Reviewing an antibody interface on a charged, helical target

The target is a DUF2384 domain-containing protein from the Terrabacteria group, and the binder is an antibody Fv. The site poses a mixed chemical problem. Arginines sit close to glutamates and an aspartate on helical surfaces, with small greasy patches and a tight loop between them. A binder has to match each charge without placing like against like, and still bury enough nonpolar surface. Structures and outcomes alike are computed here, so experiments could show different binding effects.

Target sequence: MPGTTTLSEHIRSLMIAFGISPHELAQVLQTSDRTVLRWLADDTYPQHETRKMLDELDALVHRLHTSFDPPEAAEAWLRSESGYFGGLRPMDALLRGRVDAVNSALEALDSVVFV

Starting design, heavy chain then light chain: VH: EVQLVQSGAEVKKPGASVKVSCKASGYTFTEYMIYWVRQAPGQGLEWIGEIYPGEAEANFNEKFKSRATLTVDTSTSTAYLELSSLRSEDTAVYYCARYEHQAYWGQGTLVTVSS VL: DIQMTQSPSSLSASVGDRVTITCKASQNINIVLAWFQQKPGKAPKGLIRSANLLYSGVPSRFSGSGSGTDFTLTISSLQPEDFATYYCQQLYRLPFTFGQGTKVEIK

A model of the two together, with the target as the first chain:
Amino acid sequence: MPGTTTLSEHIRSLMIAFGISPHELAQVLQTSDRTVLRWLADDTYPQHETRKMLDELDALVHRLHTSFDPPEAAEAWLRSESGYFGGLRPMDALLRGRVDAVNSALEALDSVVFV
Amino acid sequence: EVQLVQSGAEVKKPGASVKVSCKASGYTFTEYMIYWVRQAPGQGLEWIGEIYPGEAEANFNEKFKSRATLTVDTSTSTAYLELSSLRSEDTAVYYCARYEHQAYWGQGTLVTVSS
Amino acid sequence: DIQMTQSPSSLSASVGDRVTITCKASQNINIVLAWFQQKPGKAPKGLIRSANLLYSGVPSRFSGSGSGTDFTLTISSLQPEDFATYYCQQLYRLPFTFGQGTKVEIK
Repeated sequence: MPGTTTLSEHIRSLMIAFGISPHELAQVLQTSDRTVLRWLADDTYPQHETRKMLDELDALVHRLHTSFDPPEAAEAWLRSESGYFGGLRPMDALLRGRVDAVNSALEALDSVVFV
Repeated sequence: EVQLVQSGAEVKKPGASVKVSCKASGYTFTEYMIYWVRQAPGQGLEWIGEIYPGEAEANFNEKFKSRATLTVDTSTSTAYLELSSLRSEDTAVYYCARYEHQAYWGQGTLVTVSS
Repeated sequence: DIQMTQSPSSLSASVGDRVTITCKASQNINIVLAWFQQKPGKAPKGLIRSANLLYSGVPSRFSGSGSGTDFTLTISSLQPEDFATYYCQQLYRLPFTFGQGTKVEIK
């Protein structure tokens, strides 16, 4: 079989990259645990909106990889309380389906000149 | 504190079945995948399968699919692996594990299959 | 099945040495690779997820790198507690196969 990434492979890649469970991924994607499990079984094909969200999460993984050095800093940033998020974590915004807010926070961070 | 506590060692004859338990505590049992892994004496690690307790959905290594059953009891936060038609090569330490953001492993259960 | 091949199978090293272990996948697994440490008679311990992200509590002398098919675990300055067997595992495609292990022994 060619090396084409299946939906289940894509979903597992995201769960591993963010260190999250199927339940947490369901929160990020604004869907149910059962729907995520169907995707993990390659049982159903996602709607266009879901594929778009998956692409946005892929872009976020890449963005985190390029915005932080060492890689552990991205993980720490995601899981640390932030003034930008009113004392919540970037991960909390992600779990509420707010990938856009996490991207905005990264944009603000990248715009600041550091000494 | 997250803990996975497994049942005690078992001695079985060829052709029998064994059921290993894995009691979880310190987290929401239904929200995280449980992996099952075994290790024959002096050998490496071998992935058996996984179960999502919230939906009782399991996936297996095809090698074990005809003989392995994964179940959960959510009222006791306990996962079970049952392996039937035991052979001597099934002698191994059997582990349950959970590893998303953090990694947690049970202490292992030795299953010995001998005549 | 995706085959995971570790090298070397074993190595001898002294405290303070830099140790490098490799893991090669038979096909592209992106970054969906974990590393585990196992001491005799004990359950495995998670070291790294996503090829390069340390699990909490893992010392900074451990690091991981790679993507696609070629992955590396590095211990920058080996400590007495690091003598163990190390396994990689791909979590990309069922079944989630492990490498055969690399035993790190005291020289």

Residues are numbered sequentially along each chain as shown, not by an antibody scheme. In the starting model, heavy-chain Glu50 pairs with target Arg12 and heavy-chain Glu55 with target Arg34. Light-chain Arg49 pairs with target Glu75, and light-chain Arg93 with target Glu9. Heavy-chain Tyr52 and light-chain Val32 and Leu91 cover nonpolar surface. This design is the first incumbent.

1. The first variant pairs heavy-chain H101E with light-chain L54Q. His101, in CDR-H3, shares a backbone-to-backbone hydrogen bond with target Gly19, and its side chain hydrogen-bonds to target Glu75 and Arg79. Leu54, in CDR-L2, only grazes target Glu72. Probably, the pair leaves the binder binding the target far less tightly, and the incumbent stays. The model settles on no reliable placement, so there are no new contacts to read. An acid beside Glu75 may be repelled, but the pair does not show which substitution does the harm.

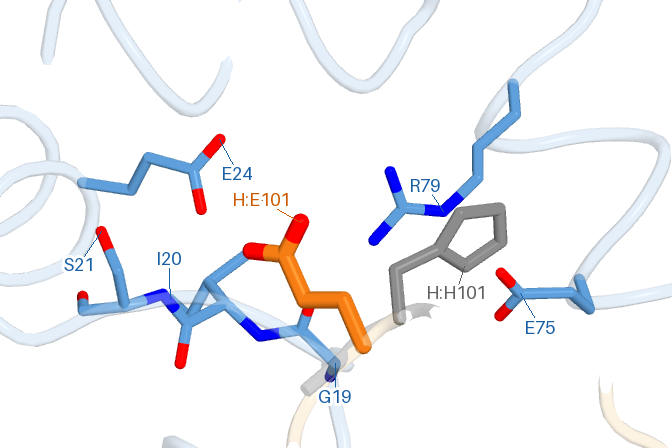
Heavy-chain H101E laid onto the incumbent's pose, with the old side chain gray, the new one orange and target residues, including Gly19, Glu75 and Arg79, blue. Dashes in these pictures mark polar contacts in a single prediction; some don't hold up in repeat predictions, and the text doesn't count them.

2. The next variant is heavy-chain Y52R, in CDR-H2. Tyr52 packs against target Pro22, Asp33 and Leu37 and hydrogen-bonds to Asp33. The predicted effect of Y52R on binding is strongly unfavorable, so the incumbent stays. Again no dependable pose emerges. Arginine could in principle pair with Asp33, so the likelier loss is the aromatic ring against Pro22 and Leu37.

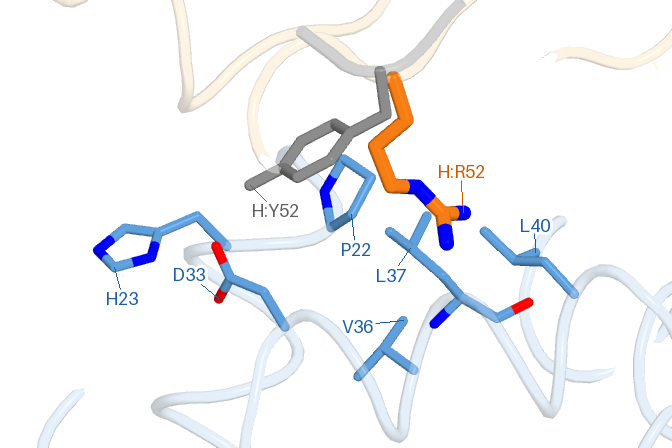
Heavy-chain Y52R laid onto the incumbent's pose, near target Pro22, Asp33 and Leu37.

3. This variant joins heavy-chain E100T with light-chain F96R. Glu100, in CDR-H3, packs on target Ile20; Phe96, in CDR-L3, lies against target Arg12. Variant E100T with F96R is predicted to be strongly affinity-lowering, and the incumbent is kept. The modelled complex is too uncertain to show replacement contacts. Placing an arginine near Arg12 invites charge repulsion, which may contribute, though the effects of the two substitutions cannot be separated.

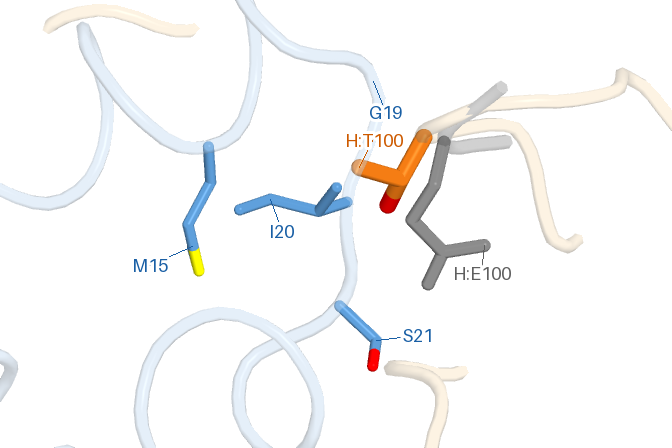
Heavy-chain E100T laid onto the incumbent's pose, near target Gly19, Ile20 and Ser21.

4. Heavy-chain Y52D returns to the tyrosine that packs on target Pro22, Asp33 and Leu37 and hydrogen-bonds to Asp33. Probably, Y52D leaves the binder binding the target far less tightly; the incumbent is unchanged. No trustworthy arrangement is modelled. Aspartate is small, has no ring and carries the same charge as Asp33, so both packing and electrostatics plausibly suffer.

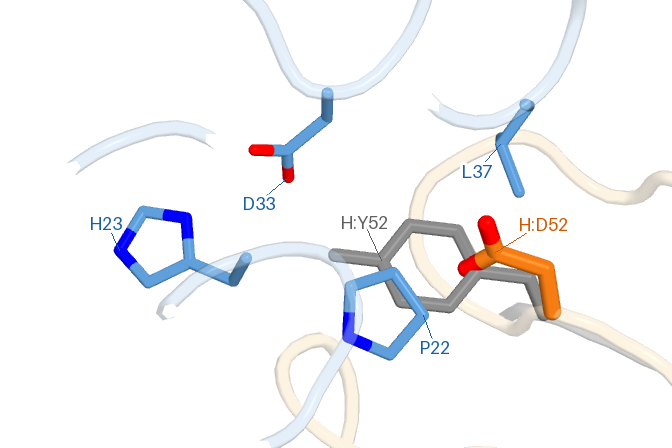
Heavy-chain Y52D laid onto the incumbent's pose, near target Pro22, Asp33 and Leu37.

5. Heavy-chain E31Y changes CDR-H1. Glu31 hydrogen-bonds to target Ser21 through its backbone, while the residue packs against target His23. The predicted effect of E31Y on binding is favorable, and the variant becomes the incumbent. Tyr31 keeps both contacts, and neighboring heavy-chain Tyr32 gains a hydrogen bond to target Glu24. An aromatic ring probably suits the face of His23 better than a charged carboxylate does.

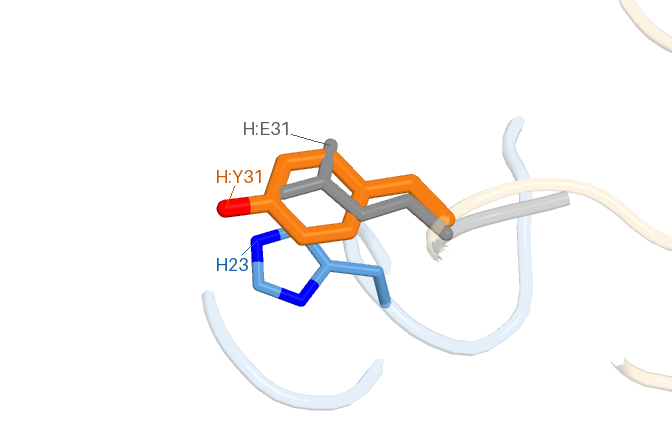
Heavy-chain E31Y beside target His23.

6. Heavy-chain H101R is tried with Tyr31 in place. His101 still bonds to target Gly19 through the backbone and to target Glu75 and Arg79 through its side chain. Variant H101R is predicted to be affinity-lowering, so it is not carried forward. Arg101 forms a salt bridge with Glu75 but sits close to Arg79, and the backbone bond to Gly19 disappears. Heavy-chain Glu57 gains a salt bridge with target Arg34, while Tyr32 loses its bond to Glu24. Repulsion from Arg79 may offset the new pairing with Glu75.

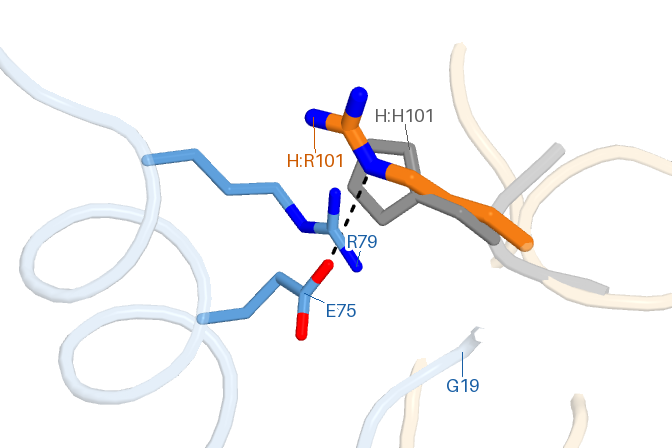
Heavy-chain H101R among target Gly19, Glu75 and Arg79.

7. Light-chain Y92H alters CDR-L3, where Tyr92 hydrogen-bonds to target Thr5 and packs on target Glu9. Probably, Y92H leaves the binder binding the target about as tightly, and the incumbent stays. His92 still packs on Glu9 but has no bond to Thr5. That bond therefore appears to contribute little on balance.

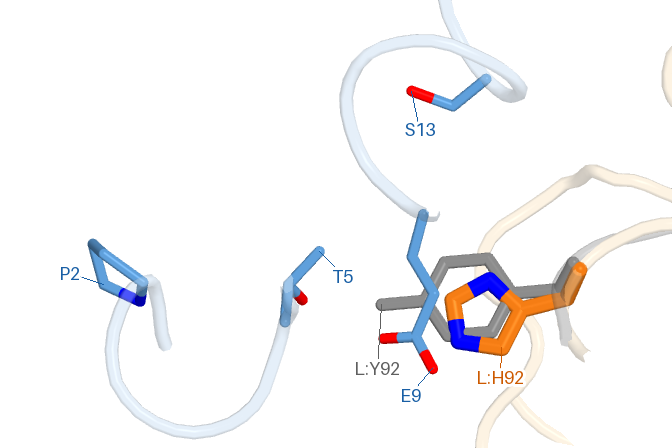
Light-chain Y92H near target Thr5, Glu9 and Ser13.

8. Light-chain Y92F tests the same tyrosine, with its bond to target Thr5 and its packing on target Glu9. The predicted effect of Y92F on binding is favorable, and Phe92 joins Tyr31 in the incumbent. Phe92 packs on both Thr5 and Glu9, and light-chain Arg49 now packs on target Gly19. A plausible reason is that the less polar ring is easier to bury, with packing making up for the lost hydrogen bond.

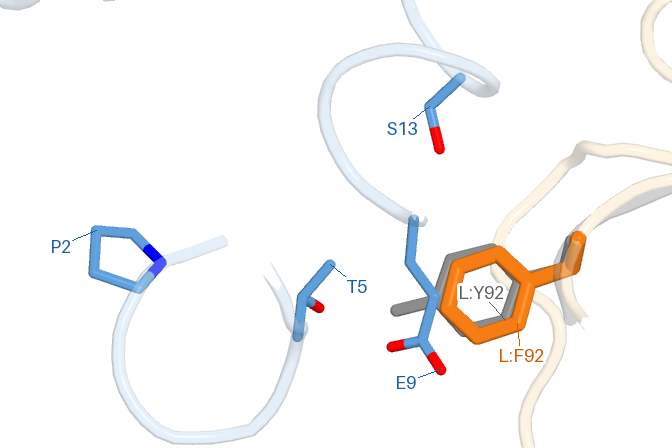
Light-chain Y92F near target Thr5, Glu9 and Ser13.

9. Heavy-chain H101Y replaces the histidine that now packs on target Gly19 and Arg79, bonds to Gly19 through the backbone and hydrogen-bonds to Arg79. Variant H101Y is predicted to be affinity-lowering, and the incumbent stays. Tyr101 keeps the backbone bond and the packing but not the hydrogen bond to Arg79, the likeliest cost. Elsewhere, heavy-chain Glu100 stops packing on target Ser21, while light-chain Leu53 and Leu54 gain contacts with target Glu75 and Glu72.

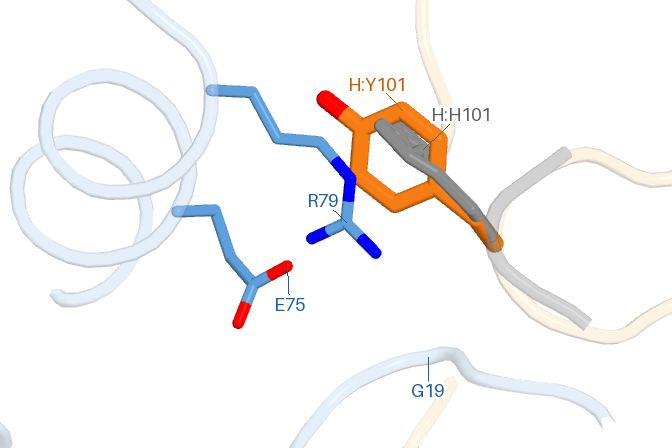
Heavy-chain H101Y among target Gly19, Glu75 and Arg79.

10. Heavy-chain Y52H offers a smaller aromatic ring where Tyr52 packs on target Pro22, Asp33 and Leu37 and bonds to Asp33. Probably, Y52H leaves the binder binding the target far less tightly, so the incumbent is retained. His52 still packs on Pro22 and Leu37 but loses Asp33 altogether. Nonpolar packing alone seems insufficient; the position appears to need the reach of tyrosine to Asp33 as well.

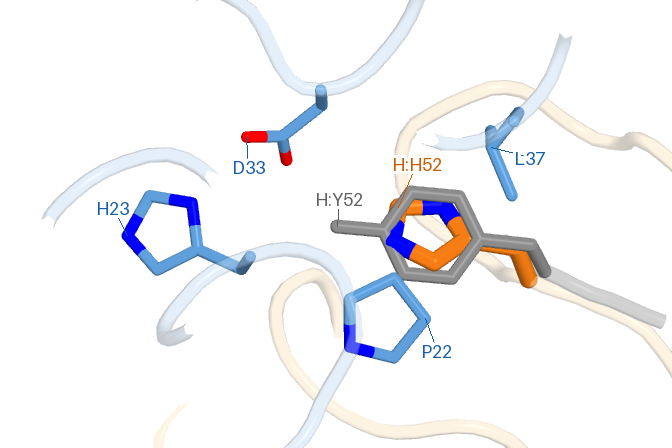
Heavy-chain Y52H near target Pro22, Asp33 and Leu37.

11. This variant combines heavy-chain E100F with light-chain F96A. Glu100 packs on target Ile20 and Ser21, and Phe96 on target Arg12. The predicted effect of the pair on binding is unfavorable, and the incumbent stays. Phe100 also reaches target Pro22, but Ala96 makes no lasting contact, and light-chain Leu94 packs on Arg12 instead. Heavy-chain Tyr32 loses target Glu24. Alanine's small size may leave Arg12 poorly covered, though the share of each substitution is unknown.

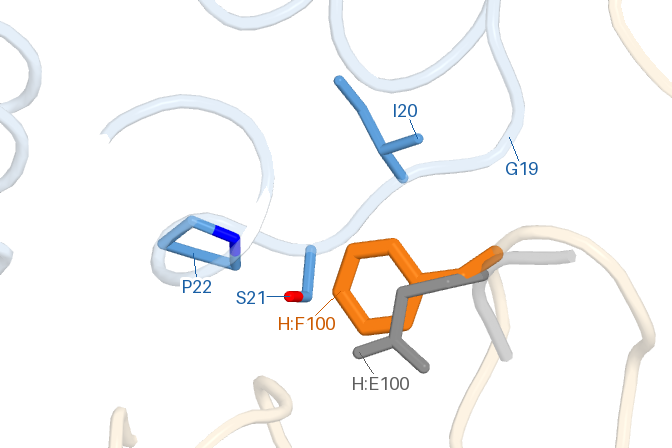
Heavy-chain E100F near target Ile20, Ser21 and Pro22.

12. Heavy-chain E55Y comes with light-chain F96L. Glu55, in CDR-H2, packs on target Arg34 and Leu37; Phe96 packs on target Arg12. Variant E55Y with F96L is predicted to be affinity-enhancing, and both substitutions enter the incumbent. Tyr55 packs on Asp33, Arg34 and Leu37, while Leu96 only skims Arg12. Light-chain Phe92 reaches target Met1, but heavy-chain His101 loses its hydrogen bond to Arg79 and Tyr32 its contacts with Glu24. The broader packing of Tyr55 may help, though the pair cannot assign credit.

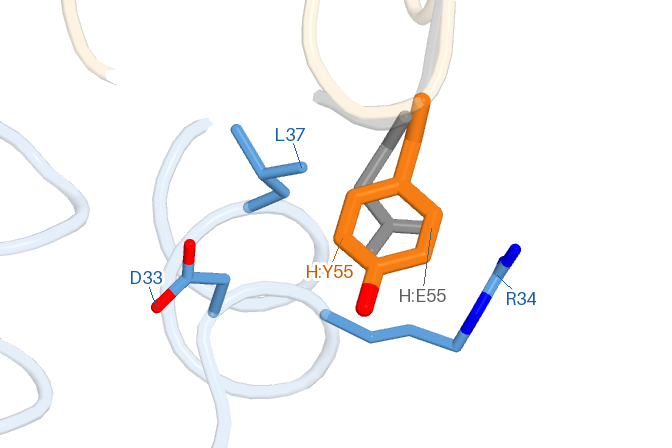
Heavy-chain E55Y against target Asp33, Arg34 and Leu37.

13. Heavy-chain Y31H and H101Y are combined. Tyr31 bonds to target Ser21 through its backbone and packs on target His23; His101 has its backbone bond to target Gly19 and packs on Gly19 and Arg79. Probably, the pair leaves the binder binding the target about as tightly, and the incumbent stays. His31 keeps both contacts. Tyr101 adds packing on Glu75 but loses the backbone bond, so gains and losses may cancel.

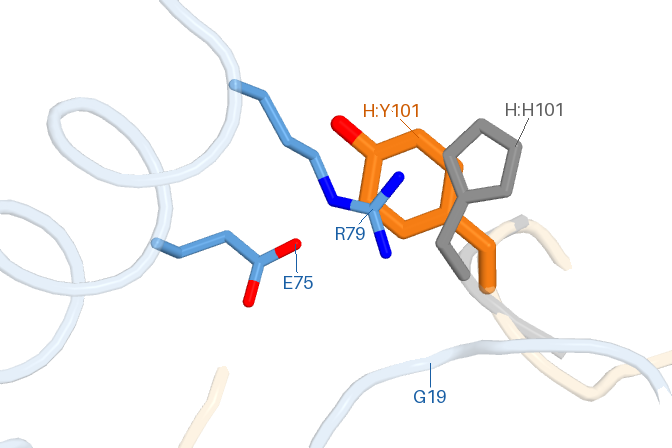
Heavy-chain H101Y among target Gly19, Glu75 and Arg79.

14. Heavy-chain Y31H is now joined by light-chain I31S. Tyr31 has the same Ser21 and His23 contacts, while Ile31, in CDR-L1, merely brushes target His65. The predicted effect of the pair on binding is null, and the incumbent is unchanged. His31 preserves its contacts; Ser31 makes none that last. So slight a contact at light-chain position 31 probably has little to lose.

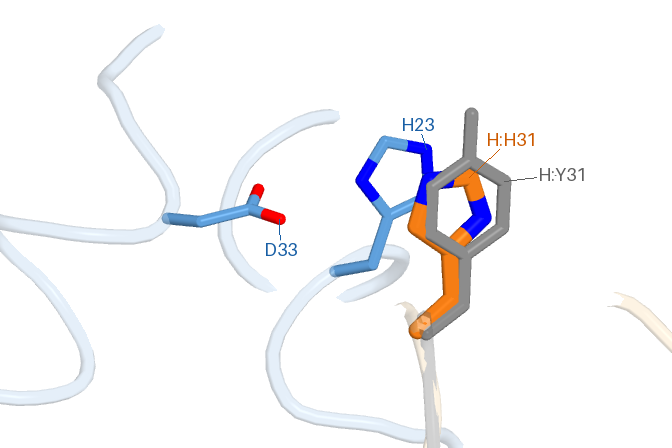
Heavy-chain Y31H near target His23 and Asp33.

15. Heavy-chain Y31H stands alone here, against the tyrosine that bonds to target Ser21 through its backbone and packs on target His23. Variant Y31H is predicted to be affinity-preserving, so the incumbent remains. Both contacts persist with His31. Either aromatic ring seems able to pack on His23.

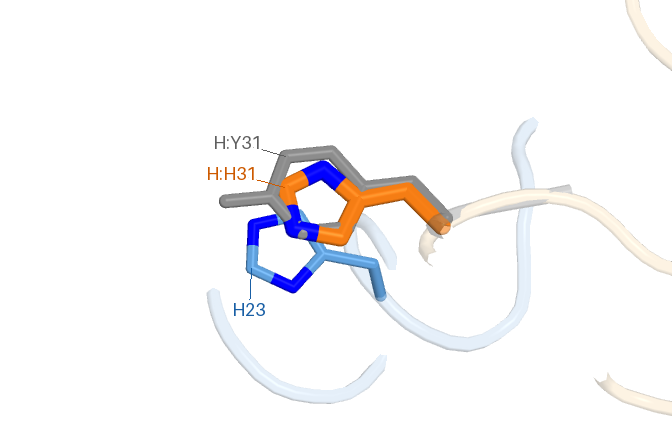
Heavy-chain Y31H beside target His23.

The best design overall carries heavy-chain E31Y and E55Y with light-chain Y92F and F96L, and is predicted to bind far more tightly than the starting design.

Best design, heavy chain then light chain: VH: EVQLVQSGAEVKKPGASVKVSCKASGYTFTYYMIYWVRQAPGQGLEWIGEIYPGYAEANFNEKFKSRATLTVDTSTSTAYLELSSLRSEDTAVYYCARYEHQAYWGQGTLVTVSS VL: DIQMTQSPSSLSASVGDRVTITCKASQNINIVLAWFQQKPGKAPKGLIRSANLLYSGVPSRFSGSGSGTDFTLTISSLQPEDFATYYCQQLFRLPLTFGQGTKVEIK

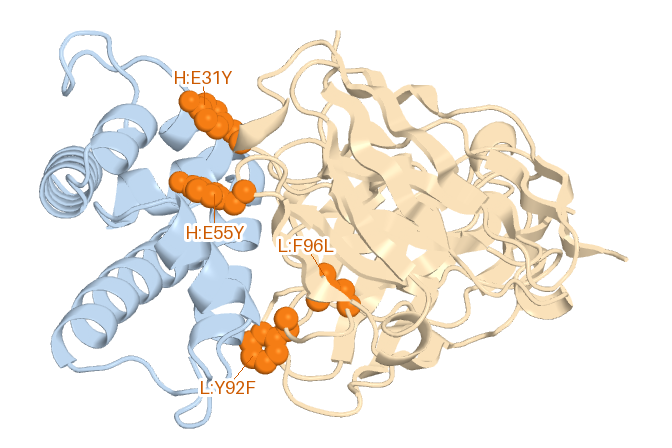
The whole complex, with the target pale blue, the binder pale orange and the side chains that differ from the start shown as orange spheres.

What the predictions favor on this target is aromatic packing placed between well-matched charges. Heavy-chain position 52 is the clearest case: keep tyrosine, which covers Pro22 and Leu37 and bonds to Asp33. Arginine, aspartate and histidine all fare far worse there. At heavy-chain position 31, use tyrosine or histidine against His23 rather than glutamate. At light-chain position 92, phenylalanine is preferred over tyrosine or histidine beside Thr5 and Glu9.

Other lessons are less certain. Tyrosine at heavy-chain position 55 looks promising over Asp33, Arg34 and Leu37, but it is tested only together with light-chain F96L. At light-chain position 96, leucine is acceptable in that pairing, while arginine and alanine appear only in losing pairs. Glutamate at heavy-chain position 100 is the safe choice for the same reason. Histidine remains the sound default at heavy-chain position 101, near Gly19, Glu75 and Arg79: arginine is worse, glutamate fails in a pair, and tyrosine depends on the surrounding design.

Keep the modelled salt bridges from heavy-chain Glu50 to Arg12, heavy-chain Glu57 to Arg34, light-chain Arg49 to Glu75 and light-chain Arg93 to Glu9; none is tested directly by substitution. Avoid adding positive charge near Arg12 or Arg79, or negative charge near Asp33, and do not assume that a new salt bridge or hydrogen bond repays the packing it displaces.